# Reading a Nanobody Interface on Ester Cyclase

A phenylalanine in a surface loop gives this site its character: an aromatic side chain that the binder's loops gather around. The target is an ester cyclase, and the binder is a nanobody that meets it through its three variable loops, CDR1, CDR2 and CDR3. Structures and outcomes alike come from computation; nothing here has been measured in an experiment.

Target sequence: MDTIEKNKQTVIAFIQAMFTQGDLSAADTYLAADFVDHDPPLGFGGRDGLRDAAATFRVAFPDWHSDLMFLVAENDLVVEQFVASGTHQGEVMGVPGDGRTVTLPGINIFRLRDGRIVERWGRLDELGLLRQLGLVPTPVEA

Starting nanobody sequence: QVQLVESGGGLVQVGGSLRLSCVVSGSDIILSTLGWYRQAPGKRREMVADINWFLVTKYAGSVKGRFTISRDNAKKTSYLQMNNVKPEDTGVYYCRLSRYTEYWGQGTQVTVSS

This is the structural model for those sequences.
Amino acid sequence: MDTIEKNKQTVIAFIQAMFTQGDLSAADTYLAADFVDHDPPLGFGGRDGLRDAAATFRVAFPDWHSDLMFLVAENDLVVEQFVASGTHQGEVMGVPGDGRTVTLPGINIFRLRDGRIVERWGRLDELGLLRQLGLVPTPVEA
Amino acid sequence: QVQLVESGGGLVQVGGSLRLSCVVSGSDIILSTLGWYRQAPGKRREMVADINWFLVTKYAGSVKGRFTISRDNAKKTSYLQMNNVKPEDTGVYYCRLSRYTEYWGQGTQVTVSS
């Protein structure tokens, strides 16, 4: 298996373990010690920040999972487009869960080195998530 | 353009309390992390407290249990409640707003006197 295919498999395994299976030890298995998150999902960086973001989401959405839509790679970069989803059961921003299903579409870009993820960029539809939860105003349609 | 304006600094006696405010203009803050940092003379700027958009907070060990960060998204405002202040809390306190880019306020001086 060439390096690009190994890198794709590493990203798939990482996402499955941490964001679908809830195995927070995946942060130590797949992320390098010097991992840099350029777009931390909850604003706290590094390996610990991404692990803590995954843990925080699973408290609110115990069945959180991430479905892969597209995966492309070139050189040492892997890009995954996904739709994550879960059921709002735990408290979010002071609001108790009401059992609604929510979705979070997004794109992750990972750089790998020596079989480990060393950098991440991300663009997630967090505003869309907050709207589905009723935590921000919905735009008025024209 | 984005501007952050701190207020509420000043002189406070050891063991006293002070509340800092930071008003953000030129951007919403809904998905941003808000923070307070401080710098004493001759030292590096250090994190004091952060609060993310999910309302998770982090504190420096030296202030945990004494300081509280909060946010009011409707007022675009961050607050730092400083209780039981100590001489080592003296410094210039800076408000920080970050998501894809970080922004800083001009700072407000806090001086703890005995």
């Amino acid at each position: 298996m060439d390096t690009i295919e190994k890198n794709k498999q590493t990203v798939i395994a990482f996402i499955q373990a941490m964001f679908t299976q809830g195995d927070l030890s995946a942060a130590d298995t797949y992320l390098a010690a010097d991992f840099v998150d350029h777009d931390p999902p909850l604003g706290f960086g590094g390996r610990d920040g991404l692990r803590d973001a995954a843990a925080t989401f699973r408290v609110a959405f115990p069945d959180w999972h991430s479905d892969l839509m597209f995966l492309v790679a070139e050189n040492d970069l892997v890009v995954e487009q996904f739709v994550a989803s879960g059921t709002h059961q735990g408290e979010v921003m002071g609001v108790p869960g009401d059992g609604r299903t929510v979705t979070l579409p997004g794109i992750n870009i990972f750089r790998l080195r020596d079989g480990r993820i060393v950098e991440r960029w991300g663009r997630l539809d967090e505003l869309g998530l907050l709207r589905q939860l009723g935590l921000v105003p919905t735009p008025v349609e024209a | 353009q984005v501007q952050l304006v701190e207020s509420g600094g000043g002189l406070v006696q050891v063991g006293g309390s002070l509340r800092l405010s930071c008003v953000v203009s030129g951007s919403d803050i809904i998905l941003s992390t808000l923070g307070w940092y401080r710098q004493a003379p001759g030292k590096r700027r250090e994190m004091v407290a952060d609060i993310n958009w999910f309302l998770v907070t982090k504190y420096a060990g030296s202030v945990k249990g004494r300081f509280t960060i909060s946010r009011d998204n409707a007022k675009k405002t961050s607050y730092l409640q400083m209780n039981n202040v100590k001489p080592e809390d003296t410094g210039v306190y800076y408000c920080r707003l970050s998501r894809y880019t970080e922004y800083w306020g001009q700072g407000t001086q806090v001086t703890v006197s005995s």

Residues are numbered sequentially along each chain, not by an antibody scheme. The distinctive phenylalanine is target Phe44. In the starting model, binder residues Asp50, Asn52, Val56 and Lys58, all in CDR2, pack against it. Nearby, the side chains of Asn52 and Trp53 hydrogen-bond to the backbone of target Leu42 and Pro41. On another side of the site, binder Arg99 forms a salt bridge with target Glu126.

Each mutant below is compared with the parent, meaning the best design so far. An edit joins the parent only if the mutant is predicted to bind better.

## CDR3 and the Middle of CDR2

Q: Thr101 sits in CDR3 of the binder. What happens with T101L, which swaps a small polar side chain for a larger greasy one?

A: T101L is predicted to impair binding, so the parent keeps Thr101. This threonine has no lasting contact with the target, and the mutant's modelled placement is too uncertain to read new ones. The contacts therefore do not explain the drop.

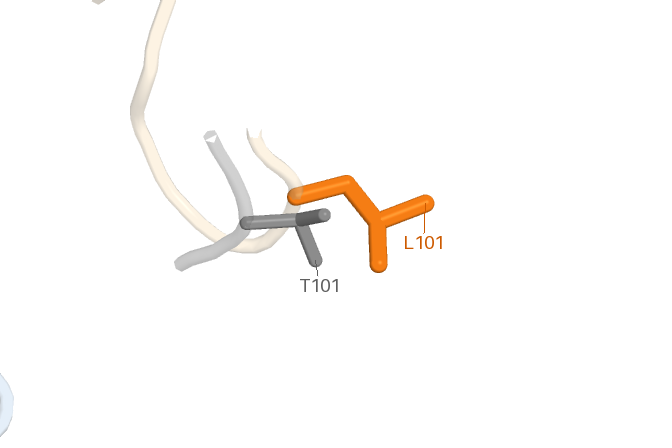
Close-up of T101L, with the old side chain in gray and the new one in orange; no target residue, which would be blue, is close enough to be drawn. Dashes in these pictures mark polar contacts in a single prediction; the text counts only contacts that most of the models share.

Q: Phe54 lies in CDR2. What does F54M do, replacing a rigid aromatic ring with a flexible, unbranched side chain?

A: Predicted binding is stronger, and F54M is carried into the parent. Phe54 packs against target Leu42, Thr56, Phe57 and Val92. Met54 keeps all of these but Phe57, which the neighboring binder residue Trp53 now covers. A plausible reason is that methionine stays hydrophobic while adapting its shape more easily than a ring.

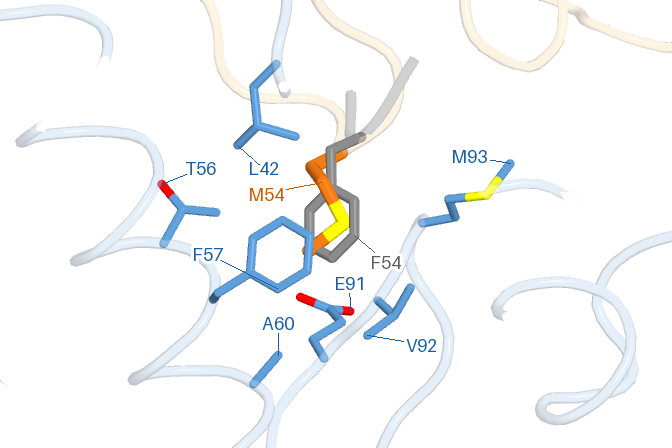
Close-up of F54M, with target residues Leu42, Thr56, Phe57, Ala60, Glu91, Val92 and Met93.

Q: Tyr100 is the CDR3 neighbor of Arg99. How does Y100W, a change to a bulkier aromatic, fare?

A: Predicted affinity falls sharply, and Tyr100 stays. In the parent it packs on target Asp39 and Arg123; for Trp100 the model offers no trustworthy placement. Tryptophan is larger and lacks tyrosine's hydroxyl, and either difference may matter.

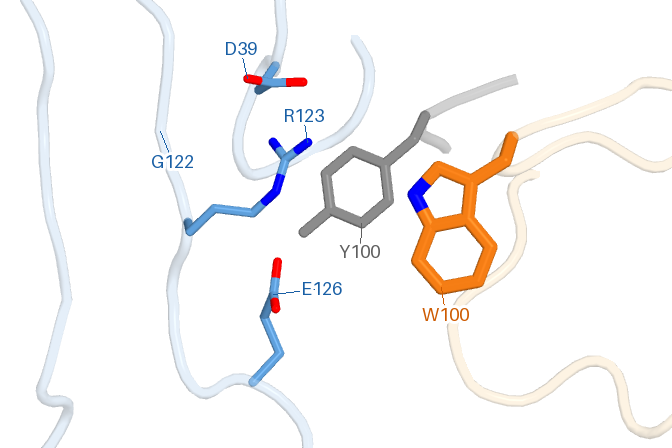
Close-up of Y100W, with target residues Asp39, Gly122, Arg123 and Glu126.

## CDR1 and CDR2 Around the Leu42 Loop

Q: Ile30 is in CDR1. What follows from I30F, which exchanges a branched aliphatic side chain for an aromatic one?

A: I30F is predicted to be severely damaging, so the parent is unchanged. Ile30 packs on target Val136, whereas the pose of Phe30 cannot be relied on. Both side chains are hydrophobic, so the larger size of phenylalanine is the likelier problem.

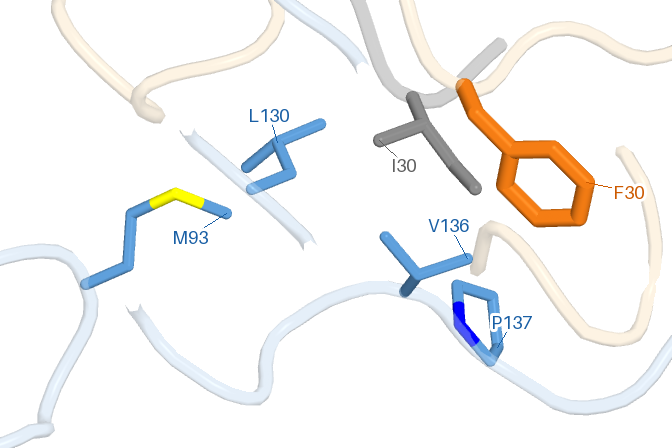
Close-up of I30F, with target residues Met93, Leu130, Val136 and Pro137.

Q: Asn52 belongs to CDR2. What does N52T do, trading an amide for a smaller hydroxyl-bearing side chain?

A: Predicted binding is much weaker, and Asn52 remains. Its side chain hydrogen-bonds to the backbone of target Leu42 and packs on Leu42 and Phe44. Thr52 keeps the packing but loses the hydrogen bond. Binder Trp53 also lets go of Leu42 and Phe57, while Met54 trades Val92 for Phe57 and Met93, and Val56 picks up Leu42. The missing hydrogen bond probably accounts for part of the loss, since the new packing does not make up for it.

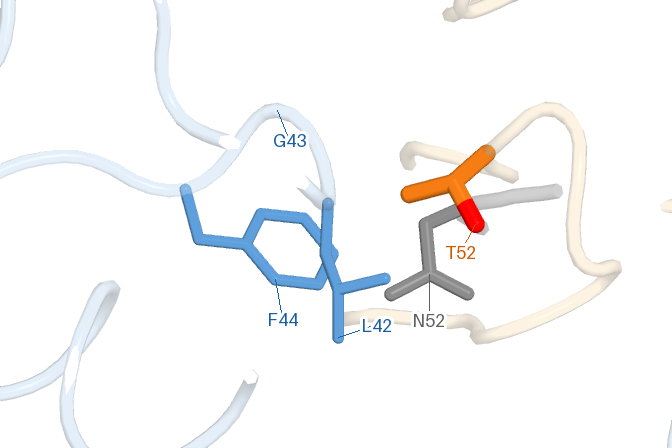
Close-up of N52T, with target residues Leu42, Gly43 and Phe44.

Q: Thr33 is in CDR1. What does T33F bring, with a large aromatic ring in place of a small polar side chain?

A: T33F is predicted to impair binding, and the parent retains Thr33. The threonine side chain hydrogen-bonds to the backbone of target Leu42. Phe33 gives that up for packing on Leu42 and Gly43. Meanwhile binder Asp50 and Asn52 lose their packing on Phe44, and Tyr100 loses Asp39. The bulky ring may be crowding its neighbors.

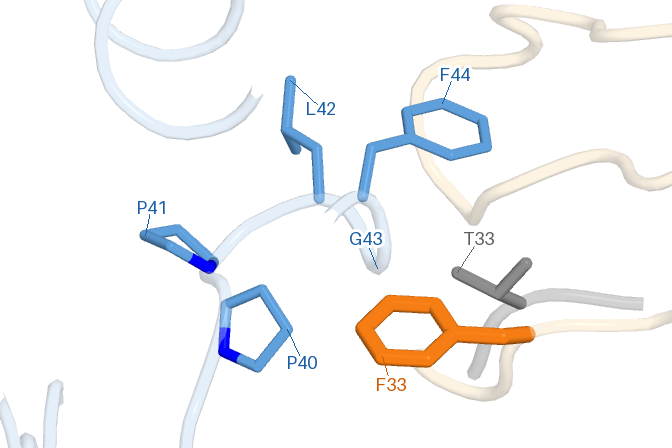
Close-up of T33F, with target residues Pro40, Pro41, Leu42, Gly43 and Phe44.

## CDR3 and the Start of CDR2

Q: Back at Tyr100, what does Y100S do, keeping a hydroxyl but removing the ring?

A: Predicted affinity drops by a large margin, and the edit is not kept. Tyr100 packs on target Asp39 and Arg123, while Ser100 has no dependable modelled position. Serine is probably too small to replace that packing, so a hydroxyl alone does not seem to be enough.

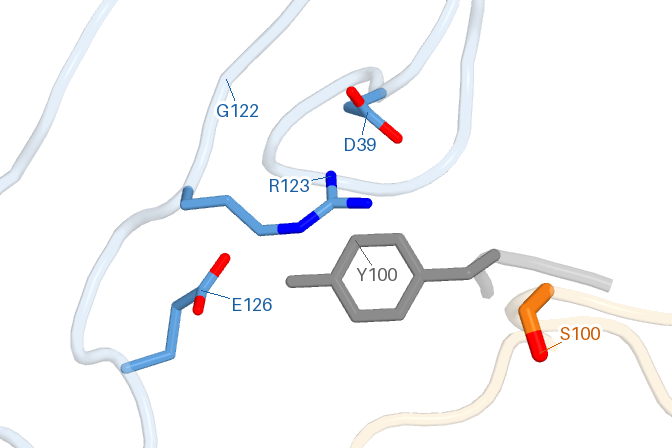
Close-up of Y100S, with target residues Asp39, Gly122, Arg123 and Glu126.

Q: Y100F is the reverse experiment, keeping the ring and removing only the hydroxyl. What does it do?

A: This mutant too is predicted to bind far more weakly, so Tyr100 stays. The contacts with Asp39 and Arg123 cannot be confirmed for Phe100, whose placement is unreliable. Because the edit removes little besides the hydroxyl, that polar group seems to matter, although the parent's listed contacts show only packing.

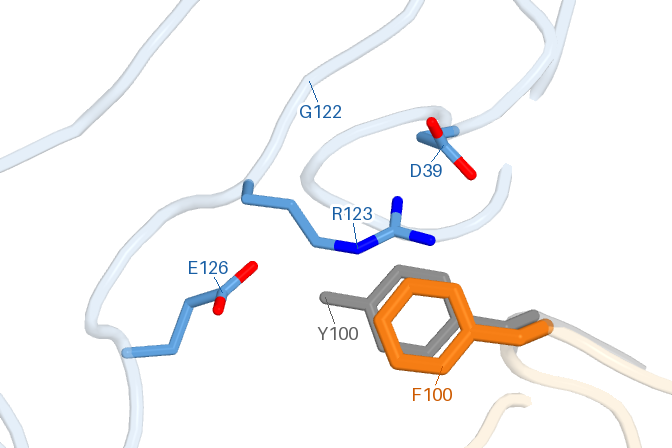
Close-up of Y100F, with target residues Asp39, Gly122, Arg123 and Glu126.

Q: Asp50 opens CDR2. How does D50Y, a small acid turned into a large aromatic, perform?

A: D50Y is predicted to be highly damaging, and the parent keeps Asp50. The aspartate packs on target Phe44; Tyr50 cannot be placed with confidence. An aromatic partner for Phe44 sounds attractive, but tyrosine is much bigger and also removes a negative charge. Size is one likely cause, though this edit cannot separate the two.

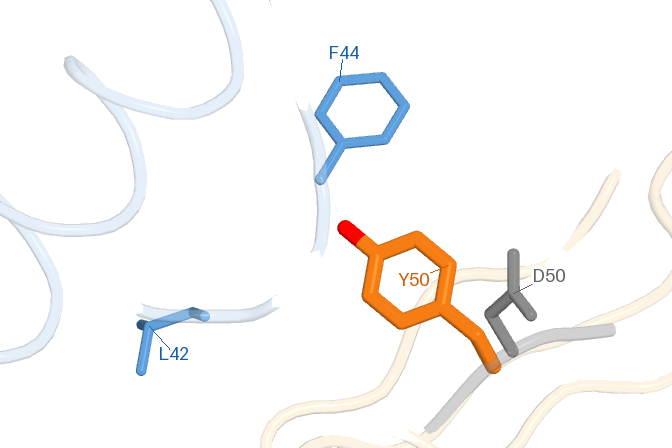
Close-up of D50Y, with target residues Leu42 and Phe44.

Q: Arg99 is in CDR3. What does R99M do, replacing a long charged side chain with a long neutral one?

A: Predicted binding weakens greatly, and Arg99 is retained. It forms a salt bridge with target Glu126. Methionine has no charge with which to do so, and its modelled pose is unsure. Loss of that charge pairing is the simplest explanation.

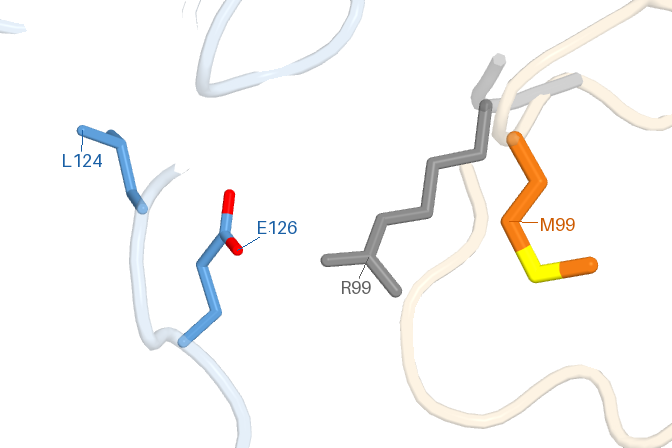
Close-up of R99M, with target residues Leu124 and Glu126.

## Across the Three Loops

Q: Ser32 sits in CDR1. What is the effect of S32Y, which puts a large aromatic where a tiny polar side chain was?

A: S32Y is predicted to improve binding and joins F54M in the parent. Yet neither Ser32 nor Tyr32 holds a lasting contact with the target, so the contacts leave the gain unexplained.

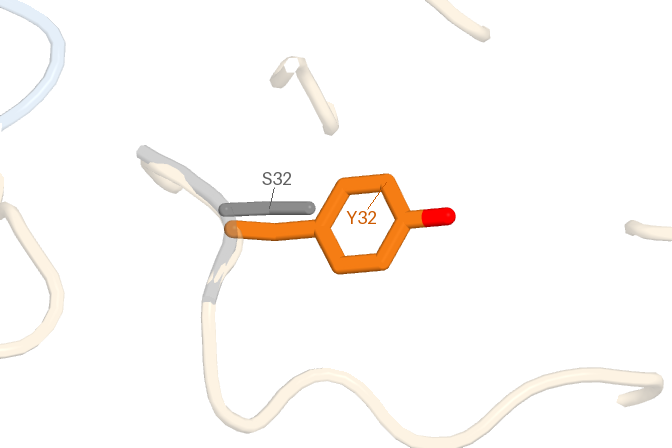
Close-up of S32Y; no target residue is close enough to be drawn.

Q: Position 54 now carries methionine. What does M54T do, with its shorter, more polar side chain?

A: Predicted affinity falls steeply, and Met54 stays. It packs on target Leu42, Thr56 and Val92, contacts that cannot be established for the poorly defined Thr54. Threonine likely offers too little hydrophobic surface here.

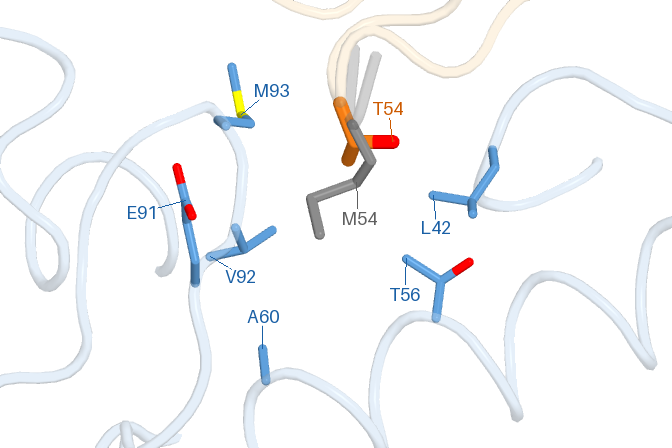
Close-up of M54T, with target residues Leu42, Thr56, Ala60, Glu91, Val92 and Met93.

Q: What does Y100Q do, putting a polar but non-aromatic side chain in CDR3?

A: The mutant is predicted to be much the weaker binder, and Tyr100 is kept. Its packing on Asp39 and Arg123 has no reliable counterpart in the model of Gln100. Polarity without a ring does not appear to suffice.

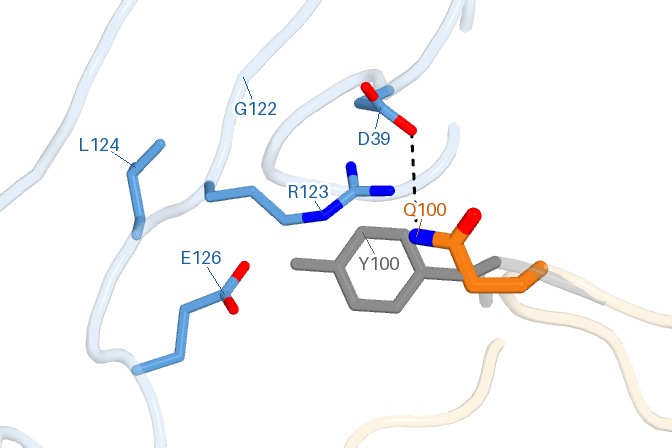
Close-up of Y100Q, with target residues Asp39, Gly122, Arg123, Leu124 and Glu126.

Q: At position 33 in CDR1, what does T33L do, introducing a hydrophobic side chain without a ring?

A: T33L is predicted to be advantageous, and it enters the parent alongside F54M and S32Y. In this parent, Thr33 makes only slight contact with target Leu42, Gly43 and Phe44. Leu33 packs properly on Gly43 and Phe44. Leucine probably adds hydrophobic contact with less bulk than phenylalanine.

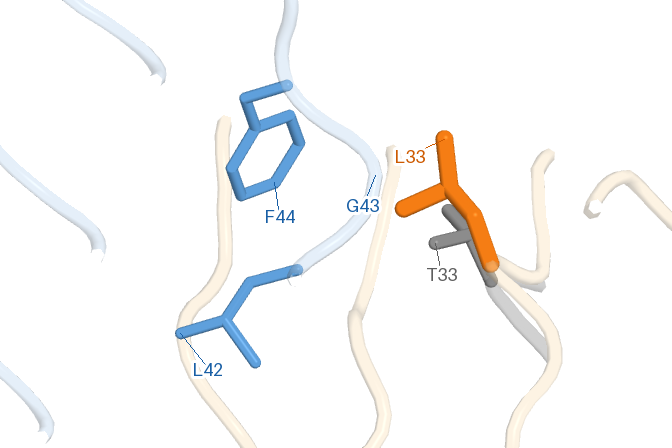
Close-up of T33L, with target residues Leu42, Gly43 and Phe44.

Q: Leu31 is its CDR1 neighbor. What does L31D do, turning a greasy side chain into a negatively charged one?

A: L31D is predicted to impair binding badly, and Leu31 stays. Leucine packs on target Glu126, Leu127 and Leu130. Asp31 only grazes the first two, and a new contact between binder Ile30 and Leu130 does not compensate. An acid beside Glu126 probably meets charge repulsion, and it suits the nearby leucines poorly.

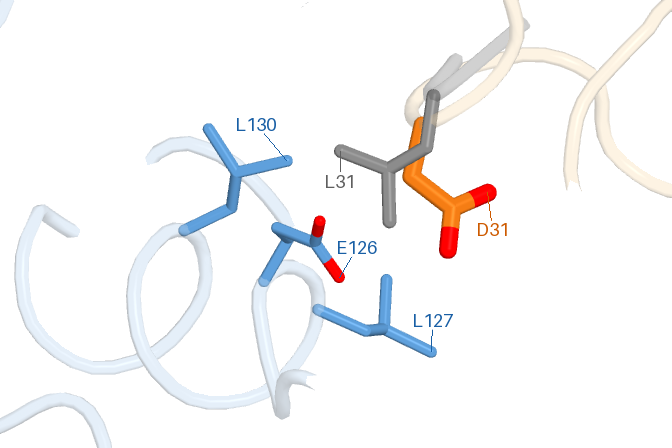
Close-up of L31D, with target residues Glu126, Leu127 and Leu130.

## The Best Design and What the Target Wants

The overall best is the mutant S32Y/T33L/F54M, predicted to bind far better than the starting design.

Best nanobody sequence: QVQLVESGGGLVQVGGSLRLSCVVSGSDIILYLLGWYRQAPGKRREMVADINWMLVTKYAGSVKGRFTISRDNAKKTSYLQMNNVKPEDTGVYYCRLSRYTEYWGQGTQVTVSS

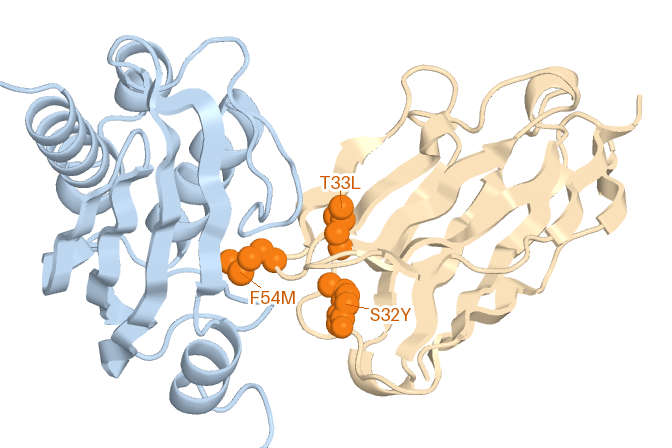
The whole final complex, with the target in pale blue, the binder in pale orange and the side chains that differ from the start as orange spheres.

Around Phe44 and Leu42, the predictions favor keeping Asn52, whose side chain pairs hydrogen bonding with packing, and keeping Asp50 rather than a bulky tyrosine. Position 33 favors leucine; phenylalanine there does worse, though it was tried before S32Y was in place. Position 54 wants a flexible hydrophobic side chain: methionine is preferred to phenylalanine, and threonine fares badly.

Near Glu126, the predictions favor a positive charge at position 99 and a hydrophobic side chain at position 31, with acids avoided at the latter. Ile30 suits Val136 better than phenylalanine does. Tyr100 looks hardest to replace: tryptophan, phenylalanine, serine and glutamine all fail to match it, which suggests that ring and hydroxyl are needed together.

Some questions stay open. Tyrosine at position 32 is favored, and leucine at 101 is not, for reasons the contacts do not show. Trp53, Leu55, Val56 and Lys58 also touch the target but were never varied, so their importance is inferred only from the model.